Target, a Dabb family protein from Aeromonas simiae: MIRQILLIEFAPATQSAEVAALRSAFLALPRQVPGVLSVECGIGDRPQEQGFSHSVLLTFADEAARLRCLNHPDRLALEAQLSRCTSRLAVFDYTLYPDDRVGTEQGG

Starting nanobody: DVQLVESGGGLVQPGGSLRLSCAASESNLGLYDMAWYRQGPGEQRELVAVISTRGLTSYADSVKGRFTISRDNAKNMVYLLMSNLRPEDTAVYYCNRPYYTPWGQGTQVTVSS

The predicted pose of the binder on its target:
């Protein structure tokens, strides 16, 4: 599995409706792009201390799914919207191996 | 800062071919996914091809089978081989890393009879 983390600082002029539209577009990706397994959107608890106010965590089945998502029209439209309303964006991709996680219960 | 320089564009007849090149002076392009984008007159910029750090490729439907993205990490270069060109392929072509904000000047491709 592959994870992608986006950390987002919105430009001061960004309206709440724009943030909501971006959230909705991210959350729709699993239905639109084969191999996008999950999307999570978060709001930072301490945005001034953390330097970013919002996060998105995407999970892909494999590298092919990640690349398919990157090239998908809906993702490209989303990235164009994001570019217009962010002052800072950090993107971090990594492969998640079985030994990189520990649960509190035997998962199903 | 990374400066991306696109080259290889020009005027070509329909059915012709061009090879675009992408170079960087202060970045190892081999560390990144690299992509070619294009922007036609009055249009939004669109991604046409992407190549991962491991060499896996993906293409927009409109260019699939006609365009080939490749990389030569030893020369720090990324290429776009365009074949069977159509008037609809007329655009300024840019290379970039996904999510990277600074854009180069691009290279103009004009397909006209």
């Amino acid at each position: 599995m592959i994870r992608q983390i986006l950390l987002i600082e919105f430009a001061p002029a960004t309206q709440s409706a724009e943030v909501a539209a971006l959230r909705s577009a991210f959350l729709a990706l699993p239905r639109q792009v084969p191999g996008v397994l999950s999307v999570e959107c978060g709001i930072g608890d301490r945005p001034q201390e953390q330097g970013f106010s919002h996060s998105v965590l995407l999970t892909f089945a494999d590298e092919a799914a990640r690349l398919r998502c990157l090239n998908h029209p809906d993702r490209l439209a989303l990235e164009a919207q994001l570019s217009r309303c962010t002052s800072r964006l950090a993107v971090f991709d990594y492969t998640l191996y079985p030994d990189d996680r520990v649960g509190t219960e035997q998962g199903g | 800062d990374v400066q991306l320089v696109e080259s290889g564009g020009g005027l070509v007849q329909p059915g012709g071919s061009l090879r675009l090149s992408c170079a960087a002076s202060e970045s190892n392009l081999g560390l990144y996914d690299m992509a070619w984008y294009r922007q036609g007159p009055g249009e939004q910029r669109e991604l046409v091809a992407v190549i991962s750090t491991r060499g896996l490729t993906s293409y927009a439907d409109s260019v699939k089978g006609r365009f080939t993205i490749s990389r030569d990490n030893a020369k720090n270069m990324v290429y776009l081989l365009m074949s069977n060109l159509r008037p609809e392929d007329t655009a300024v072509y840019y290379c970039n890393r996904p999510y990277y904000t600074p854009w180069g000047q691009g290279t103009q491709v004009t397909v006209s009879s």

The site is mostly helical, running from the target's E63 to S83 and mixing exposed leucines with charged side chains. Strand residues such as Q4, V91 and D93 lie alongside. Nanobody positions are numbered sequentially along the chain.

Every structure and binding outcome here is computed, and none comes from an experiment. Each design mutates the template, meaning the best sequence so far, and is compared with it.

## Design 1: L56D

What would you expect from L56D, in CDR2, where the leucine rests against the target's E63, A64 and L67? Expect weaker binding, with no reliable pose. In this template, trading a hydrophobic contact for a negative charge near E63 may cost too much.

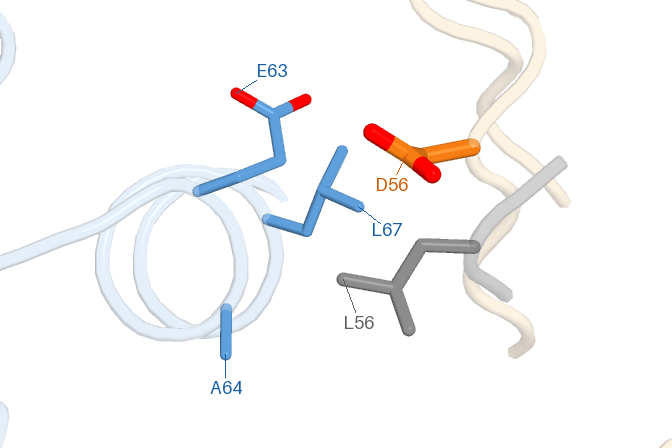
L56D near E63, A64 and L67, with the old side chain gray, the new one orange and target residues blue. The close-ups each come from a single predicted structure, whose polar contacts are dashed; the text follows the consensus of the predictions, so the two can differ.

## Design 2: T57I

The binder's T57 only grazes the target's L67. If T57I were the only difference, would binding stay the same? No, it is predicted to decrease, and the pose becomes uncertain. So faint a contact doesn't explain the loss.

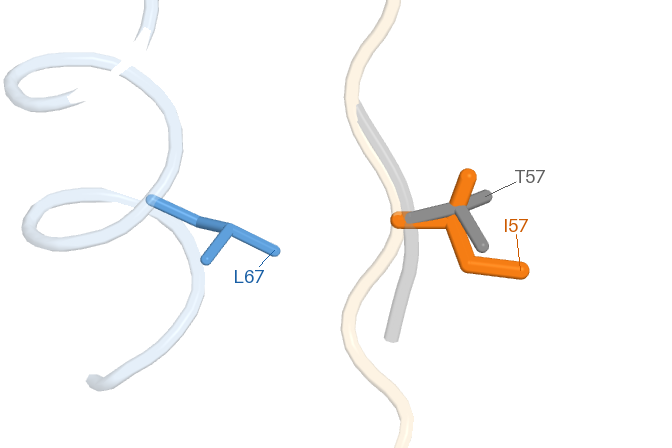
T57I laid onto the template's pose near L67.

## Design 3: D33L/Y99M

In CDR1, D33 forms a salt bridge with the target's R66, though it sits near the like-charged D93. In CDR3, Y99 hydrogen-bonds to Q4 and R75 and touches L70, E79 and V91. How would D33L/Y99M fare? Likely worse, with no dependable pose predicted. Both mutations remove polar partners for the target, so either could be responsible.

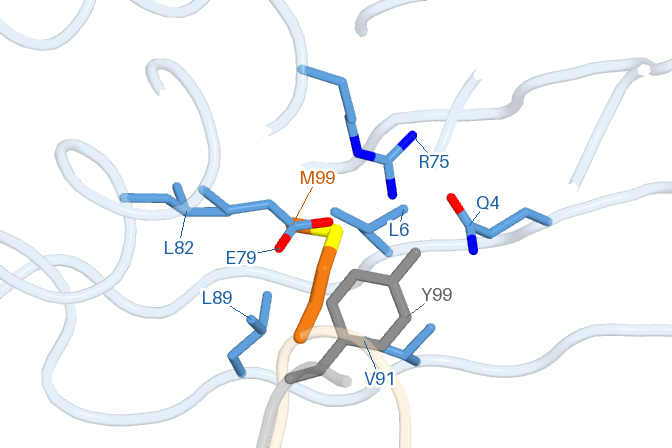
Y99M among target residues including Q4, R75, E79 and V91.

## Design 4: D33Y

Would D33Y, replacing the aspartate paired with the target's R66, outcompete the template? No, it is predicted to lose, and its placement is unclear. The salt bridge probably matters more than relief from repulsion by D93, though tyrosine's bulk may also hurt.

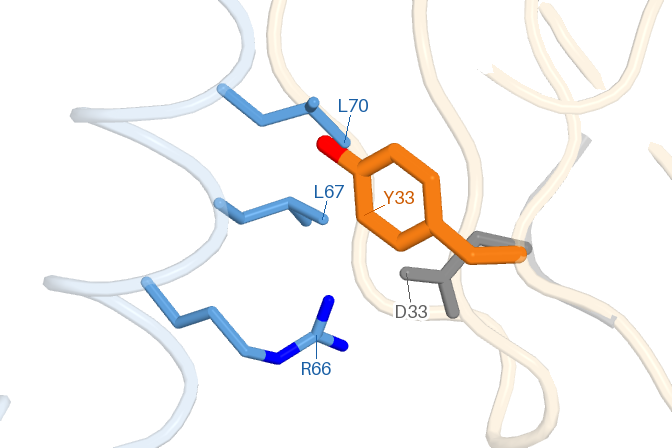
D33Y laid onto the template's pose beside R66, L67 and L70.

## Design 5: D33L/Y59H/Y99M

Does D33L/Y59H/Y99M affect binding? Besides the R66 partner and the CDR3 tyrosine, it changes Y59, whose backbone hydrogen-bonds to the target's N71. It seems to: predicted binding weakens, without a settled pose. The other two mutations already lost together, so this says little about histidine.

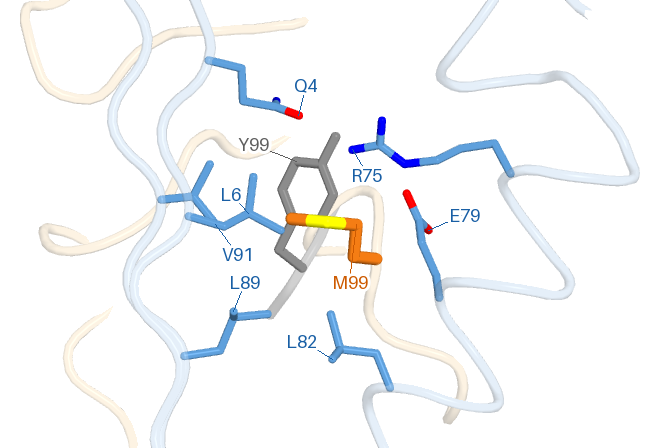
Y99M with nearby target residues, including Q4, L6, R75 and E79.

## Design 6: S52H

In CDR2, S52 hydrogen-bonds to the target's E63 and touches L67. Does S52H strengthen, weaken or preserve binding? It weakens it, by this estimate, leaving no trustworthy pose. A ring may not fit where serine tucks against the helix.

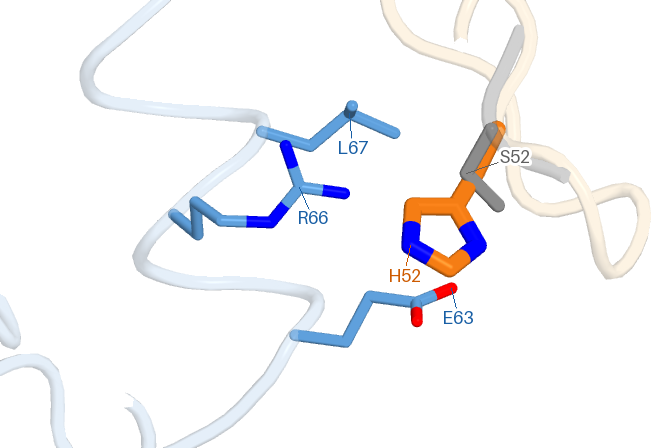
S52H laid onto the template's pose beside E63, R66 and L67.

## Design 7: R54K/P98K/Y99D

The binder's R54 pairs with the target's E63, P98 lies against L70, and Y99 reaches Q4, R75 and V91. What should we expect from R54K/P98K/Y99D? Weaker binding is predicted, with the pose unresolved. New CDR3 charges beside hydrophobic surface are a plausible cause, but no mutation is isolated.

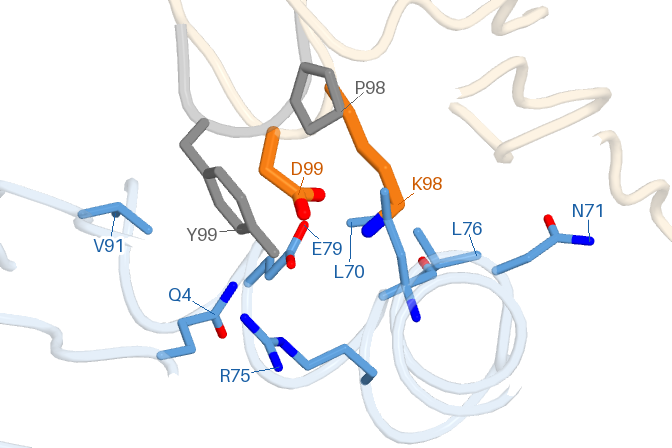
P98K and Y99D laid onto the template's pose near L70, R75, E79 and V91.

## Design 8: M34I/S58D/Y100F

The binder's S58 touches the target's L67 and hydrogen-bonds to N71, while M34 and Y100 make no steady contact. Would binding stay the same with M34I/S58D/Y100F? No, it is predicted to increase, and this becomes the template.

D58 keeps serine's contacts, I34 and F100 stay off the target, and R54 loses its salt bridge to E63. Aspartate may suit the nearby R68, but the contacts neither explain the gain nor single out a mutation.

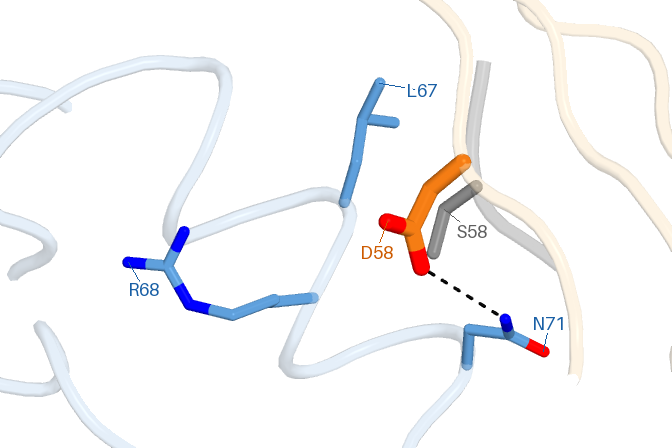
S58D beside L67, R68 and N71.

## Design 9: L56M

How would L56M fare, given the leucine's contacts with the target's E63, A64 and L67? Likely on par in predicted binding, so the template stays. Methionine covers the same residues, as suits a similarly sized hydrophobic side chain.

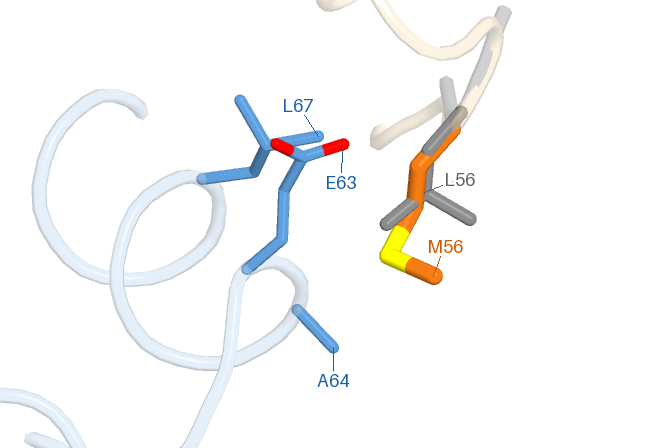
L56M against E63, A64 and L67.

## Design 10: Y59N

Would Y59N, at the position hydrogen-bonded to the target's N71, outcompete the template? Plausibly not: they are evenly matched in the prediction, and Y59 stays. The bond survives, presumably because it comes from the backbone.

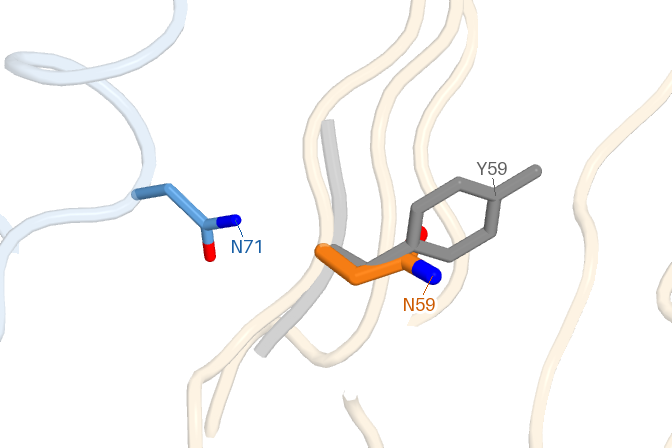
Y59N beside N71.

## Design 11: V50G/S52R/R54P

The binder's V50 and S52 touch the target's L67, S52 also bonds to E63, and R54 now just brushes E63, T95 and Y97. Does V50G/S52R/R54P affect binding? It seems to: predicted binding weakens sharply, with no reliable pose. Glycine removes hydrophobic contact, arginine adds bulk and proline constrains the loop, and any of these could contribute.

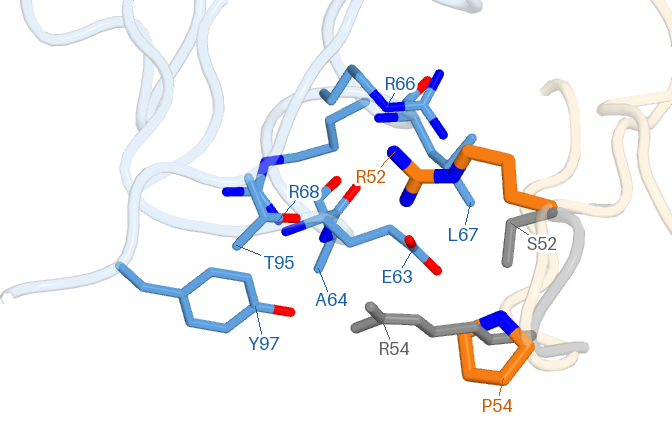
S52R and R54P laid onto the template's pose near E63, R66, L67, T95 and Y97.

## Design 12: D33R/S52Y

Does D33R/S52Y strengthen, weaken or preserve binding, when it replaces the partners of the target's R66 and E63? It weakens it greatly, by this estimate, and the pose is uncertain. Arginine would face R66 with a like charge, and tyrosine may crowd the helix. Both positions have already lost with other substitutions.

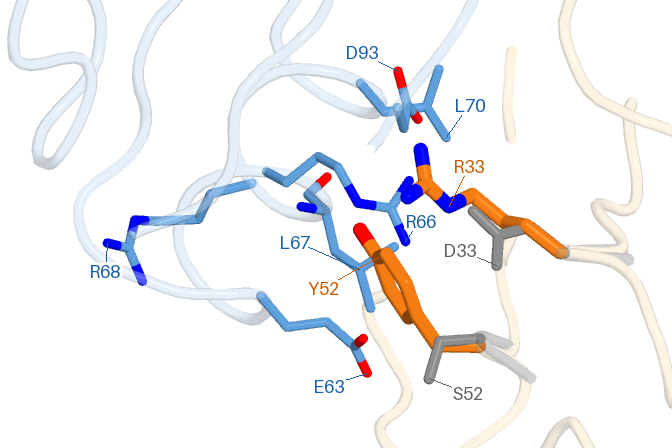
D33R and S52Y laid onto the template's pose near E63, R66, L67 and D93.

## Design 13: S52N/D58W/Y59R

The binder's S52 bonds to the target's E63, D58 and the Y59 backbone bond to N71, and S52 and D58 both touch L67. What would you expect from S52N/D58W/Y59R? Expect much weaker binding, with no clear pose. Larger residues at 52 and 58 may disrupt this polar network, although the effects can't be separated.

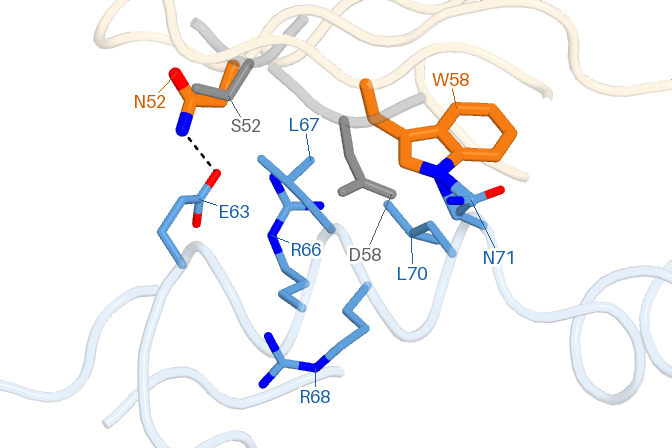
S52N and D58W near E63, L67, R68 and N71.

## Design 14: V50F

V50 sits against the target's L67. If V50F were the only change, would binding hold steady? No, it is predicted to fall steeply, leaving the pose unresolved. Both side chains are hydrophobic, so the likely problem is room for the ring.

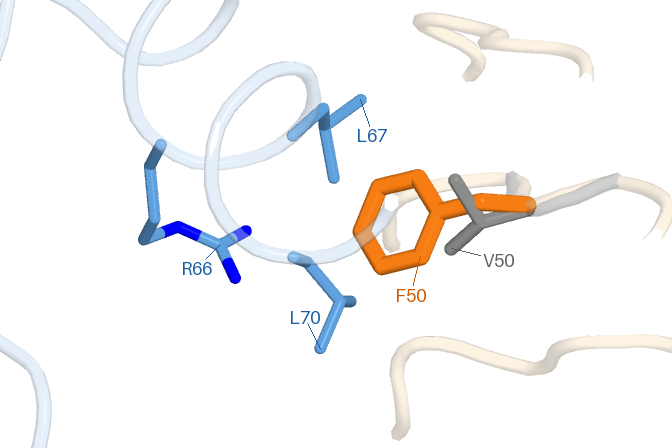
V50F laid onto the template's pose beside R66, L67 and L70.

## Design 15: Y99W

Y99 hydrogen-bonds to the target's Q4 and R75 and lies among L70, R75, E79 and V91. How would Y99W fare? Far better, the prediction says, and it becomes the template.

Tryptophan reaches L6, F26 and L82, keeps touching R75, E79 and V91, and bonds to E79 through its backbone. Elsewhere, the binder's Y37 gains a hydrogen bond to E79, and F100 meets V91. The larger ring probably fills a hydrophobic pocket more completely, which fits the losses of designs carrying methionine or aspartate here.

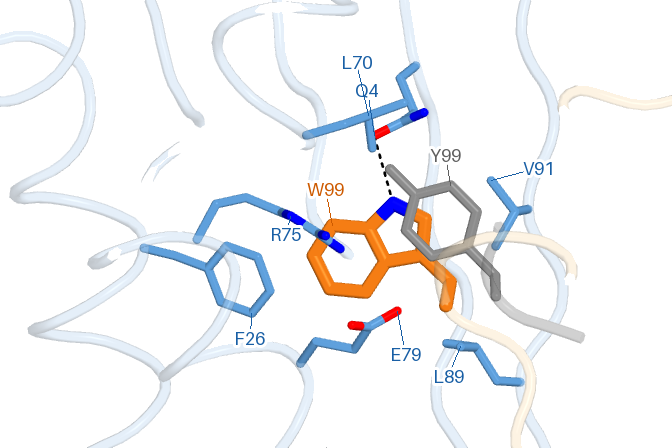
Y99W among target residues including F26, R75, E79 and V91.

## Design 16: L56D/Y59L

L56 still covers the target's E63, A64 and L67, and Y59 still bonds to N71 through its backbone. Would L56D/Y59L outcompete the template? Yes, it is predicted to bind better, and both mutations are kept.

D56 touches E63 despite their like charges, and L59 only skims N71. The new contacts lie elsewhere: the binder's Y37 meets L76, L47 meets H72 and V50 meets L70, suggesting a small shift in seating. L56D lost in the starting sequence, so its effect may depend on context, or Y59L may outweigh it.

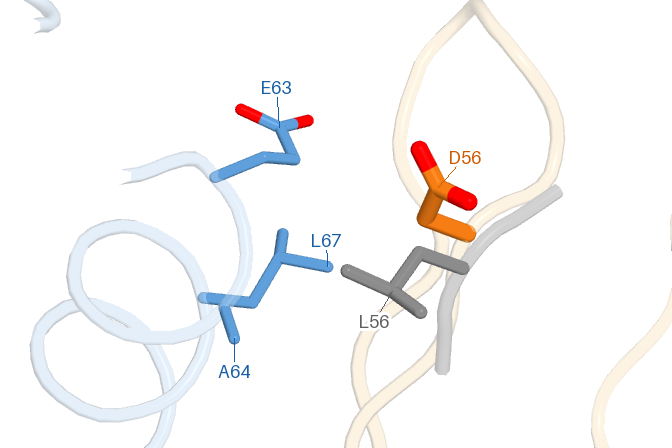
L56D beside E63, A64 and L67.

## What this target wants

The best design carries M34I/L56D/S58D/Y59L/Y99W/Y100F. It is predicted to bind far better than the start, with a confidently modelled interface.

Final sequence: DVQLVESGGGLVQPGGSLRLSCAASESNLGLYDIAWYRQGPGEQRELVAVISTRGDTDLADSVKGRFTISRDNAKNMVYLLMSNLRPEDTAVYYCNRPWFTPWGQGTQVTVSS

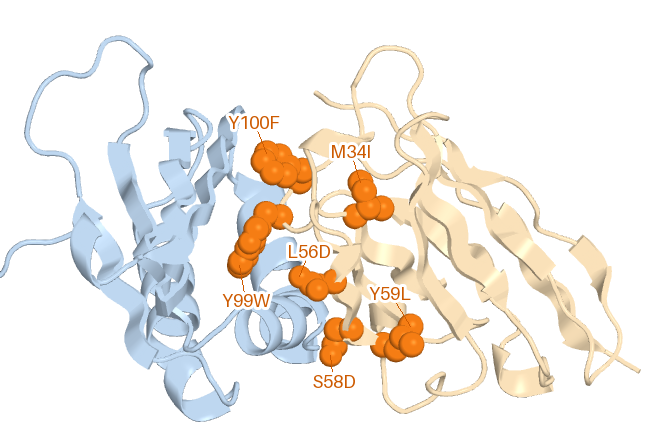
The final complex, with the target pale blue, the binder pale orange and the mutated side chains as orange spheres.

Above all, the predictions favor a large aromatic at binder position 99, where tryptophan sits among the target's L6, F26, L78, L82 and V91 and bonds to Q4 and E79. Beside it, F100 covers L89 and V91, and P98 meets L70. The framework's Y37 and L47 lie against L76.

Along the target's L67 to N71 stretch, they favor compact side chains: valine at 50, serine at 52 and a small hydrogen-bonding residue such as aspartate at 58. Aspartate at 33 supplies the partner for R66. Positions 56 and 59 are more flexible, depending on context, and R54's salt bridge appears dispensable.

The predictions argue against bulk at 50 or 52, losing the negative charge at 33, and isoleucine at 57. Smaller residues at 99, a charge at 98 and tryptophan at 58 also look unpromising, though these appeared only in combinations.